# Design review: a minibinder for a Bacillus MaoC-like protein

The starting design is a 66-residue minibinder that lays its third strand along the edge of a target strand, with its helices covering the adjoining surface. The target is a MaoC-like domain-containing protein from Bacillus. All structures here are computed, and every verdict on binding comes from a prediction, not a measurement.

Target sequence: MKTIEFIISEADIEAFAHVSGDFNPVHLDQEYAKVHGFPNRISHGLLTMGKVWSVLSSHFLKPNDLPYSYEMKFIAPVFVGDTVTLSINHVGDKWTIKGVCAKKPIINATILIKQ

Starting binder: MEKVYDIGNFEVRLRRENGEYSVSIRPTRDGSLRSLLYSFSGASSSRRAKDMSEIVREFFRLLFLR

Folding the sequences together gives this model.
């Protein structure tokens, strides 16, 4: 088992909003998020998928490793500025990633990677 | 409930069953999943990131709001 951490930053959220065209204030406006019952802005789902891939690939994969399937189960929102801890295991092509924040599950992911 | 979309050279599956919500993406032809995932981190603009974001955000509205 391997462990790594990341944070979804304000810059990450702003950049992804421009990439995707998704400027929903639940991601960008702290007061709007609070009015809607969240303690802070939440990450876009696809941004979380991209960030998990980025940290997995940069720490554990080689440039020629080829992902061919990616599934993420979304358990709870990922809040801007909170630390996400990933637990990573793999058997053959199958990489299994569990993400927690403050020891509470937030995502589970499976990525198939040909090495 | 499961909805399947063909977006460019990718298949996107959205699933909501037994209180679980998931997004699954795989290439269907010459699609580069690596390149697509890189675009999600905000490094460069992507039409496919925009198209996928539109369908995924509707799905997420159900997950977190009403």
């Amino acid at each position: 088992m391997k462990t790594i951490e990341f944070i979804i930053s304000e810059a990450d959220i702003e950049a992804f909003a421009h990439v995707s065209g998704d400027f929903n204030p639940v991601h960008l406006d702290q007061e709007y998020a609070k009015v809607h019952g969240f303690p802070n802005r939440i990450s876009h789902g696809l941004l979380t998928m991209g960030k998990v891939w980025s940290v997995l690939s940069s720490h554990f994969l080689k440039p020629n490793d080829l992902p061919y399937s990616y599934e993420m189960k979304f358990i709870a929102p990922v809040f801007v500025g909170d630390t996400v801890t990933l637990s990573i295991n793999h058997v053959g092509d199958k990489w299994t990633i569990k993400g927690v924040c403050a020891k509470k599950p937030i995502i589970n992911a499976t990525i198939l990677i040909k090495q | 409930m499961e909805k399947v979309y063909d977006i460019g050279n990718f298949e996107v599956r959205l699933r909501r069953e037994n209180g679980e919500y998931s997004v699954s993406i795989r290439p269907t032809r010459d699609g580069s999943l690596r390149s697509l995932l890189y675009s999600f981190s905000g490094a460069s603009s992507s039409r496919r990131a925009k198209d996928m974001s539109e369908i995924v955000r509707e799905f997420f509205r159900l997950l977190f709001l009403r």

Binder Y21, V23 and I25 form backbone hydrogen bonds with target F74, M72 and Y70, respectively. On the binder's first helix, L33, R34 and L37 meet the surface around target W53 and P67 to Y70, while F40 reaches target F16 and L46. The second helix runs past target V19, S20 and D22 toward target F38 and I42.

All changes are to the binder. Each variant is built on and compared with the reference, the best design so far, which is initially the starting design.

## 1. I25L and L37Y

I25 pairs its backbone with target Y70, and L37 packs against target W53 and Y70. Once both changes are introduced, the design is predicted to become a much weaker binder. No reliable pose emerges. Tyrosine may be too long or polar for this aromatic patch, though I25L could also be responsible.

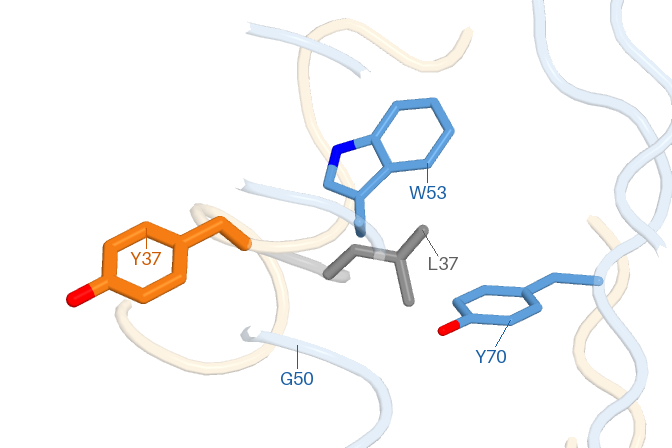
L37Y beside target G50, W53 and Y70, with the old side chain gray, the new one orange and target residues blue. Here and below, any dashes link polar atoms that lie close in one sampled model; the description keeps to bonds found in a majority of the models.

## 2. S22D and L37F

Strand residue S22 rests against target K73, and L37 against target W53 and Y70. Relative to the reference, the changes make the predicted interaction weaker. The aspartate forms a salt bridge with target K73 but also approaches the like charge of target E71. Phenylalanine adds target M49 and G50 to leucine's contacts, while binder F60 loses target F74. The extra bulk may displace other packing.

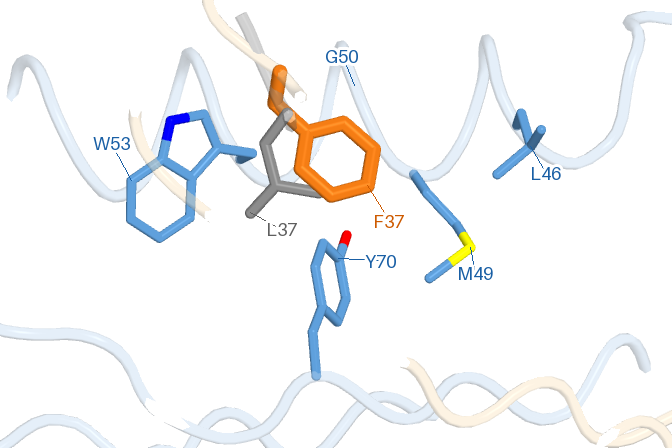
L37F with target L46, M49, G50, W53 and Y70.

## 3. S22T, L37V and S53R

S22 touches target K73, L37 touches target W53 and Y70, and S53 on the second helix meets target S20. Next to the reference, this variant is predicted to bind far worse. It has no dependable pose. Valine is shorter than leucine and less suited to helices, which may matter, but any of the changes could contribute.

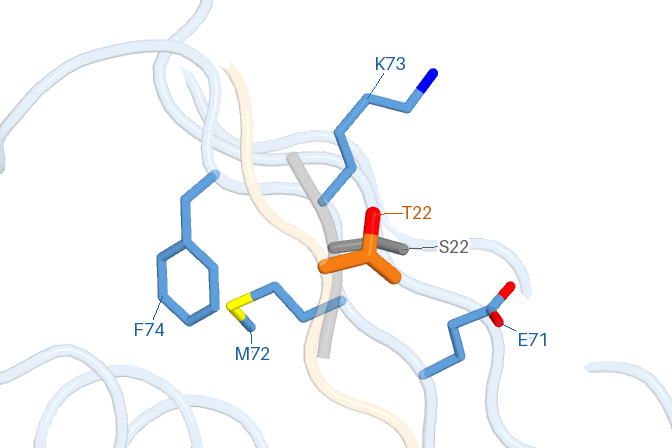
S22T with target E71, M72, K73 and F74.

## 4. V23F, P27M and G42W

On the strand, V23 packs against target M49 and F74, and P27 against target Y68; loop residue G42 grazes target V19. When these changes are introduced, the modelled complex is much weaker. F23 keeps the backbone bond to target M72 but trades target F74 for L46. M27 gains a backbone bond to target Y68, and W42 remains peripheral. The ring at 23 may fit poorly in valine's space.

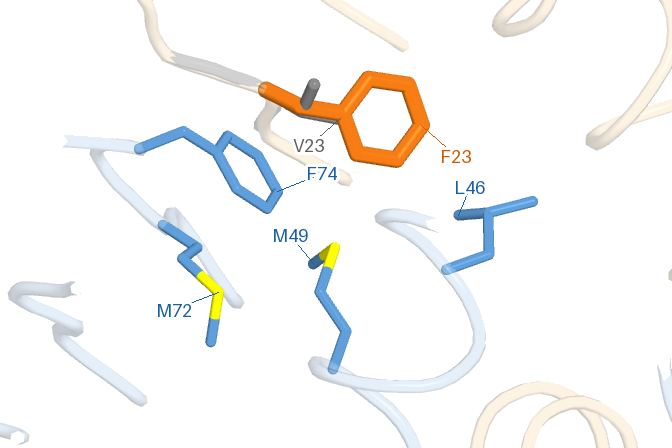
V23F with target L46, M49, M72 and F74.

## 5. L37A and S45V

L37 covers target W53 and Y70, while loop residue S45 only brushes target V19. With these changes, the binder is expected to bind far less tightly. Its placement becomes uncertain. Alanine removes most of leucine's hydrophobic surface, the likelier cause given how little S45 touches.

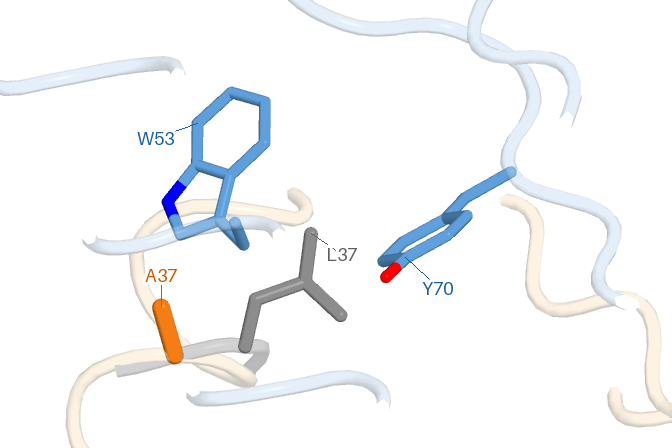
L37A with target W53 and Y70.

## 6. L37I, M52W and L65S

L37 sits on target W53 and Y70, whereas M52 and L65 make only glancing contact with target L46 and F38, respectively. Applied together, the changes yield a much looser predicted binder. No convincing complex forms. Isoleucine matches leucine's size but branches nearer the backbone, so shape may matter, although the bulky tryptophan is also suspect.

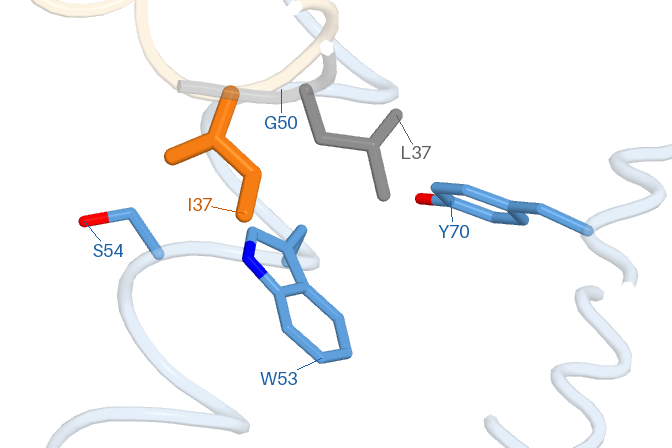
L37I, overlaid on the reference pose, with target G50, W53, S54 and Y70.

## 7. I25E, S44D and L63F

I25 is backbone-bonded to target Y70, loop residue S44 skims target V19, and helical L63 skims target F74. Once these changes are made, predicted binding becomes much weaker. The pose is unresolved. Glutamate could be costly beside the largely nonpolar surface at the paired strands, but its effect is not isolated.

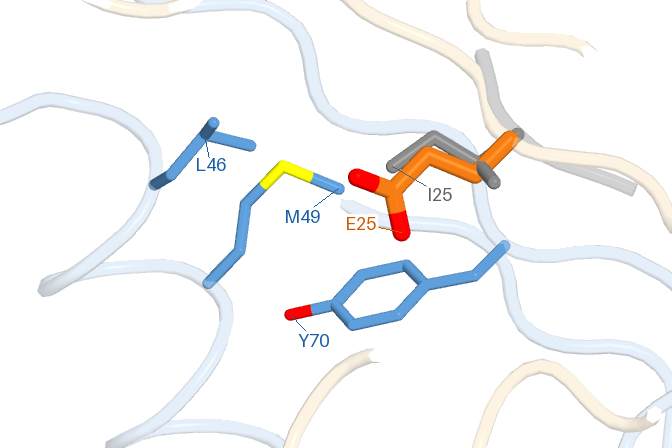
I25E with target L46, M49 and Y70.

## 8. L33F and R34K

L33 packs along target P67, Y68 and S69. R34 lies against target W53 and P67 and hydrogen-bonds to the backbone of target P63 and D65. Relative to the reference, the modelled interaction is far weaker. F33 now meets target P67 and Y70, while K34 loses the hydrogen bonds and merely grazes target W53 and P63. Lysine keeps the charge but probably cannot replace arginine's broad hydrogen-bonding group.

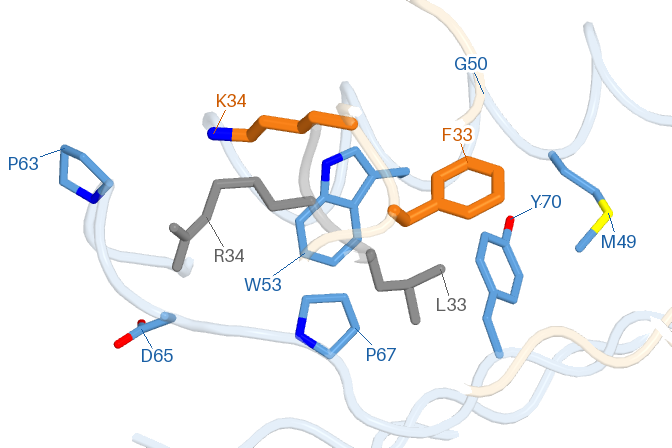
L33F and R34K with target M49, G50, W53, P63, D65, P67 and Y70.

## 9. L33F and A49M

L33 lines target P67 to S69, and A49 on the second helix lightly touches target V19 and S20. Next to the reference, this variant is predicted to bind worse. F33 retains leucine's partners and M49 adds none, while binder F40 loses target F16 and binder K50 and S53 stop packing on target S20. The milder loss than in variant 8 suggests that R34K did harm there.

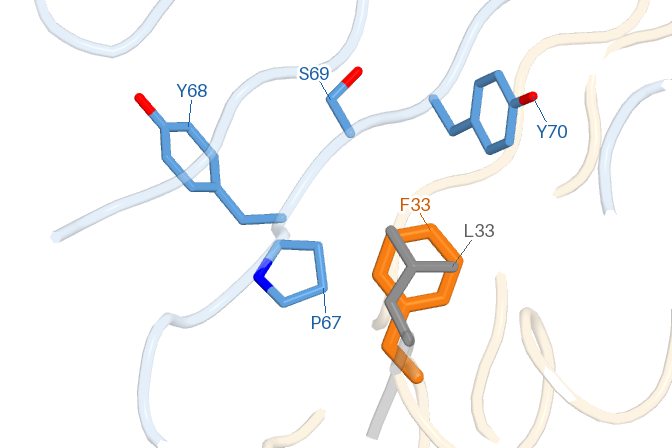
L33F with target P67, Y68, S69 and Y70.

## 10. S22L and S46K

S22 lies against target K73, and S46 on the second helix just reaches target V19. When both changes are introduced, the predicted complex is weaker. L22 packs on target E71 and K73, K46 finds no lasting partner, and binder S53 loses target S20. Leucine may be a poor match for these charged neighbours.

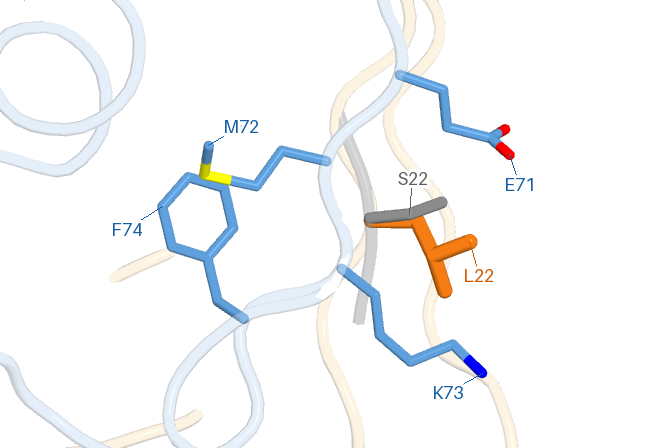
S22L with target E71, M72, K73 and F74.

## 11. F64Y and L65Q

F64 ends the second helix against target F38, I42 and P77, and L65 grazes target F38. With these changes, the binder is expected to bind more tightly. Y64 keeps only target I42, and Q65 has no stable contact, so the contacts do not explain the gain. A more polar end may suit this partly exposed location. Both changes enter the reference.

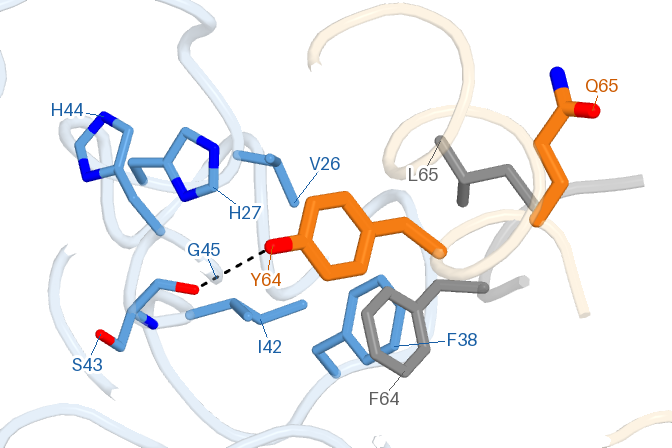
F64Y and L65Q with target V26, H27, F38, I42, S43, H44 and G45.

## 12. E20L and L37V

Strand residue E20, initially salt-bridged to target K73, has no persistent partner in the new reference; L37 still meets target W53 and Y70. Applied to this binder, the changes yield much looser predicted binding. No trustworthy pose results. L37V also appeared in variant 3, strengthening the suspicion that valine cannot fill leucine's place.

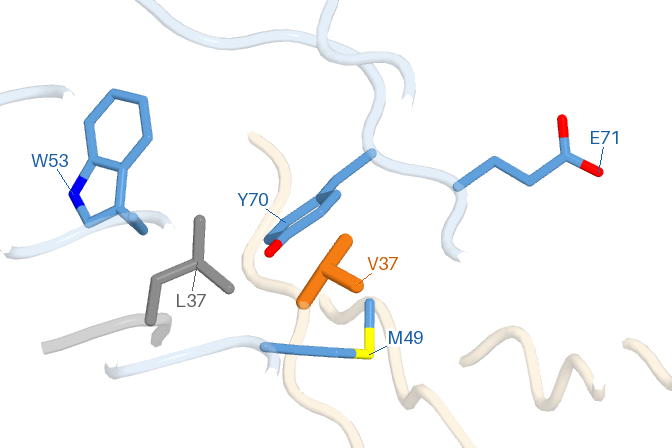
L37V, overlaid on the reference pose, with target M49, W53, Y70 and E71.

## 13. S22Q, S45N and R57E

S22 contacts target K73, S45 brushes target V19, and R57 on the second helix packs against target D22. Once these changes are introduced, the design becomes a weaker predicted binder. Q22 hydrogen-bonds to target E71, and N45 stays marginal. E57 reaches target H44 and the backbone of target G45, but sits near the like charge of target D22. Repulsion may outweigh the new bonds.

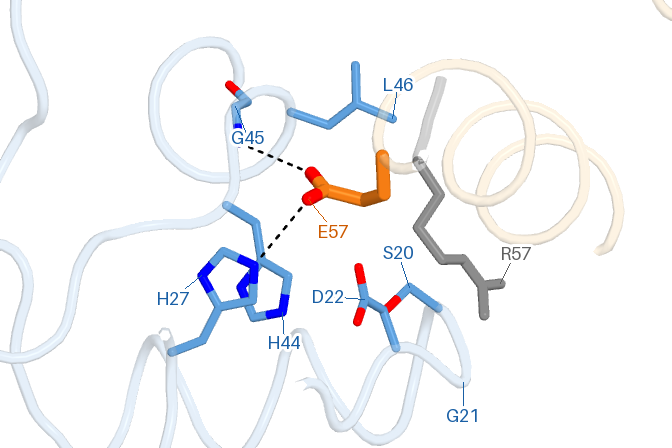
R57E with target S20, G21, D22, H27, H44, G45 and L46.

## 14. L37H, K50Q and F60Q

L37 packs on target W53 and Y70; on the second helix, K50 meets target S20 and F60 meets target G45 and F74. Relative to the reference, the changes make the predicted interaction much weaker. The binder shifts, H37 and Q50 lose steady contact, and Q60 hydrogen-bonds to target D22. Losing the hydrophobic anchor at 37 may account for the movement.

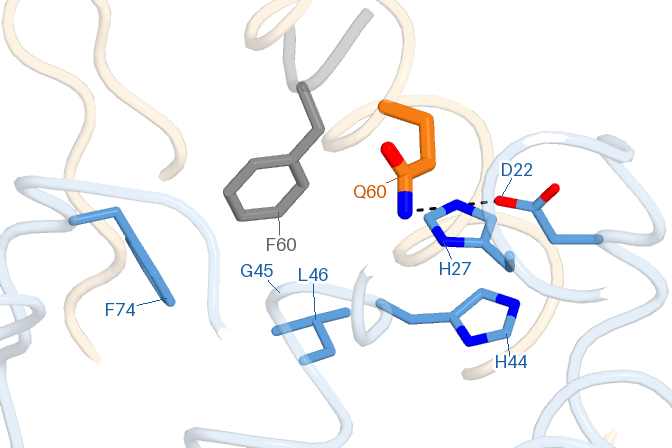
F60Q with target D22, H27, H44, G45, L46 and F74.

## 15. F40N and S45W

F40 rests on target F16 and L46, while S45 is at the fringe of target V19. Next to the reference, this variant is modelled to bind far worse. N40 disengages, and W45 takes over target F16 and L46. A ring supplied by the loop apparently cannot substitute for one held on the helix.

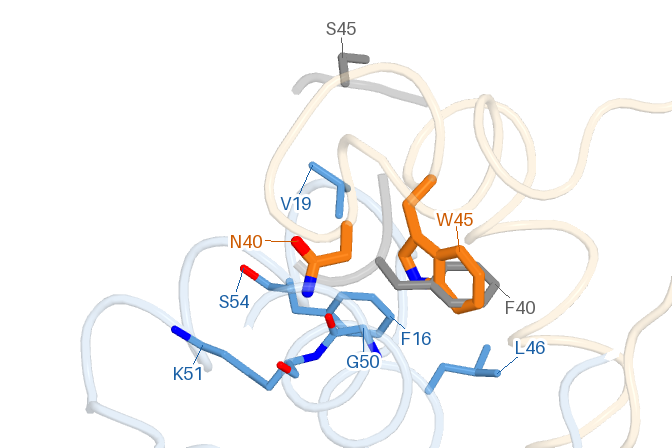
F40N and S45W with target F16, V19, L46, G50, K51 and S54.

## 16. S53R, V56D and F60S

Along the second helix, S53 touches target S20, V56 touches target L46, and F60 touches target G45 and F74. When these changes are introduced, the predicted complex is tighter. R53 stays on target S20, D56 packs against target F16 and D22, and S60 hydrogen-bonds to target D22. Binder F40 moves from target F16 onto M49 and G50, while binder M52 picks up target F16.

This repacking may outweigh the like charges of binder D56 and target D22, perhaps helped by the nearby arginine. No single change can take the credit, and all three are carried forward.

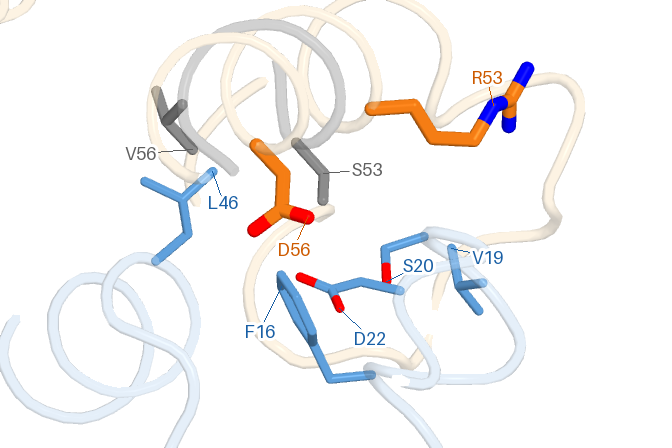
V56D and S53R with target F16, V19, S20, D22 and L46.

## 17. L37V and D56N

L37 contacts target W53 and Y70, and D56 lies against target F16 and the similarly charged target D22. With these changes, the binder is expected to bind much less tightly. Its pose is undetermined. Because every L37V variant behaves this way, the result says little about neutralizing position 56.

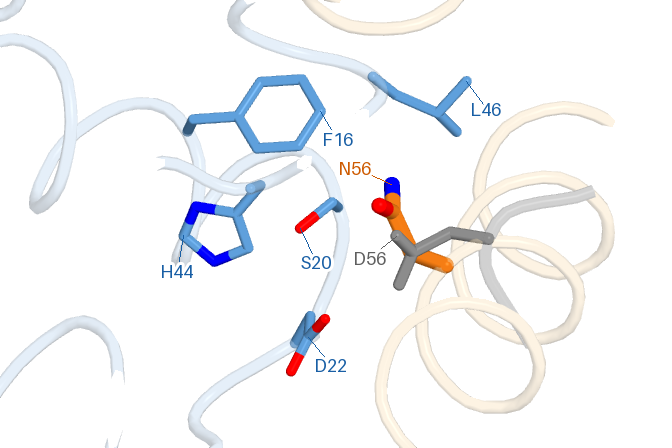
D56N with target F16, S20, D22, H44 and L46.

## 18. R34L and G42L

R34 bonds to the backbone of target P63 and D65 and packs on target P67; G42 skims target A15, F16 and V19. Applied together, the changes yield a far looser predicted binder. L34 packs on target W53 and P67, and L42 on target A15 and F16, but the hydrogen bonds disappear. As with R34K, their loss is a plausible cause, though replacing glycine may also strain the loop.

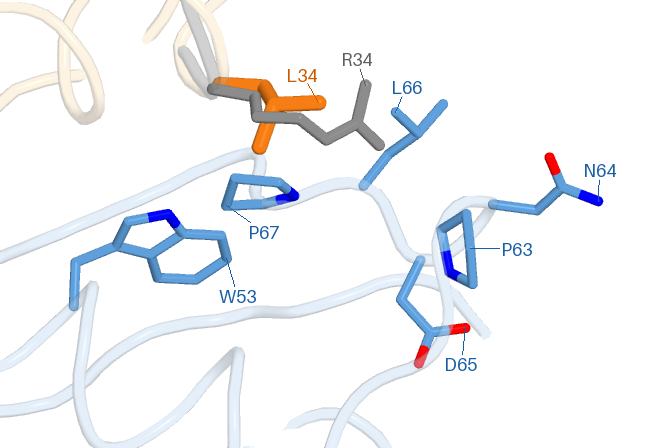
R34L with target W53, P63, N64, D65, L66 and P67.

## The final design

Variant 16 is the best overall, carrying S53R, V56D, F60S, F64Y and L65Q. It is predicted to bind far better than the starting design, with a confidently modelled interface.

Final binder: MEKVYDIGNFEVRLRRENGEYSVSIRPTRDGSLRSLLYSFSGASSSRRAKDMREIDREFSRLLYQR

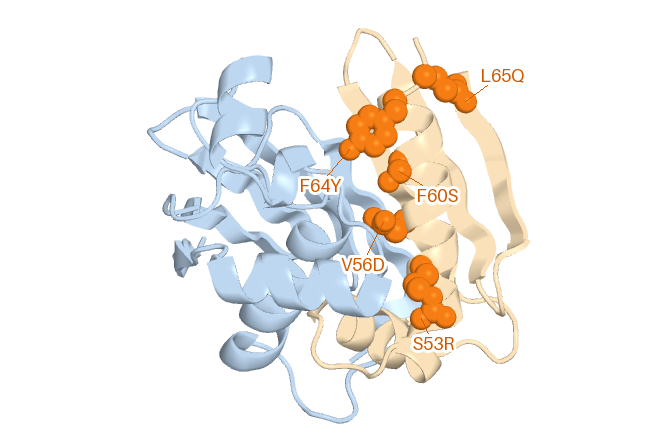
The final complex, with the target pale blue, the binder pale orange and side chains that differ from the start as orange spheres.

## What this target wants

The predictions favor a binder strand paired with target Y70, M72 and F74, with compact V23 against target M49 and F74, I25 retained, and a small serine at 22 beside target K73.

On the first helix, they favor L37 against target W53 and Y70, L33 along target P67 to S69, and F40 over target L46, M49 and G50. Position 34 appears to need arginine to hydrogen-bond with the backbone of target P63 and D65. Every variant replacing L37 fares worse, although each also carries other changes.

The second helix accommodates more polarity. The favored combination puts binder R53 at target S20, binder D56 and S60 at target D22, and binder Y64 in a hydrogen bond with target N24. Hydrophobic packing continues through binder M52, I55 and F59, against target F16, L46 and F74, respectively.

The predictions argue against resizing the hydrophobic anchors or making them polar, adding bulk at binder positions 42 and 45, and giving up R34's hydrogen bonds for extra packing. Glutamate at binder position 57 is also suspect, though D56 shows that an acid near target D22 can be tolerated.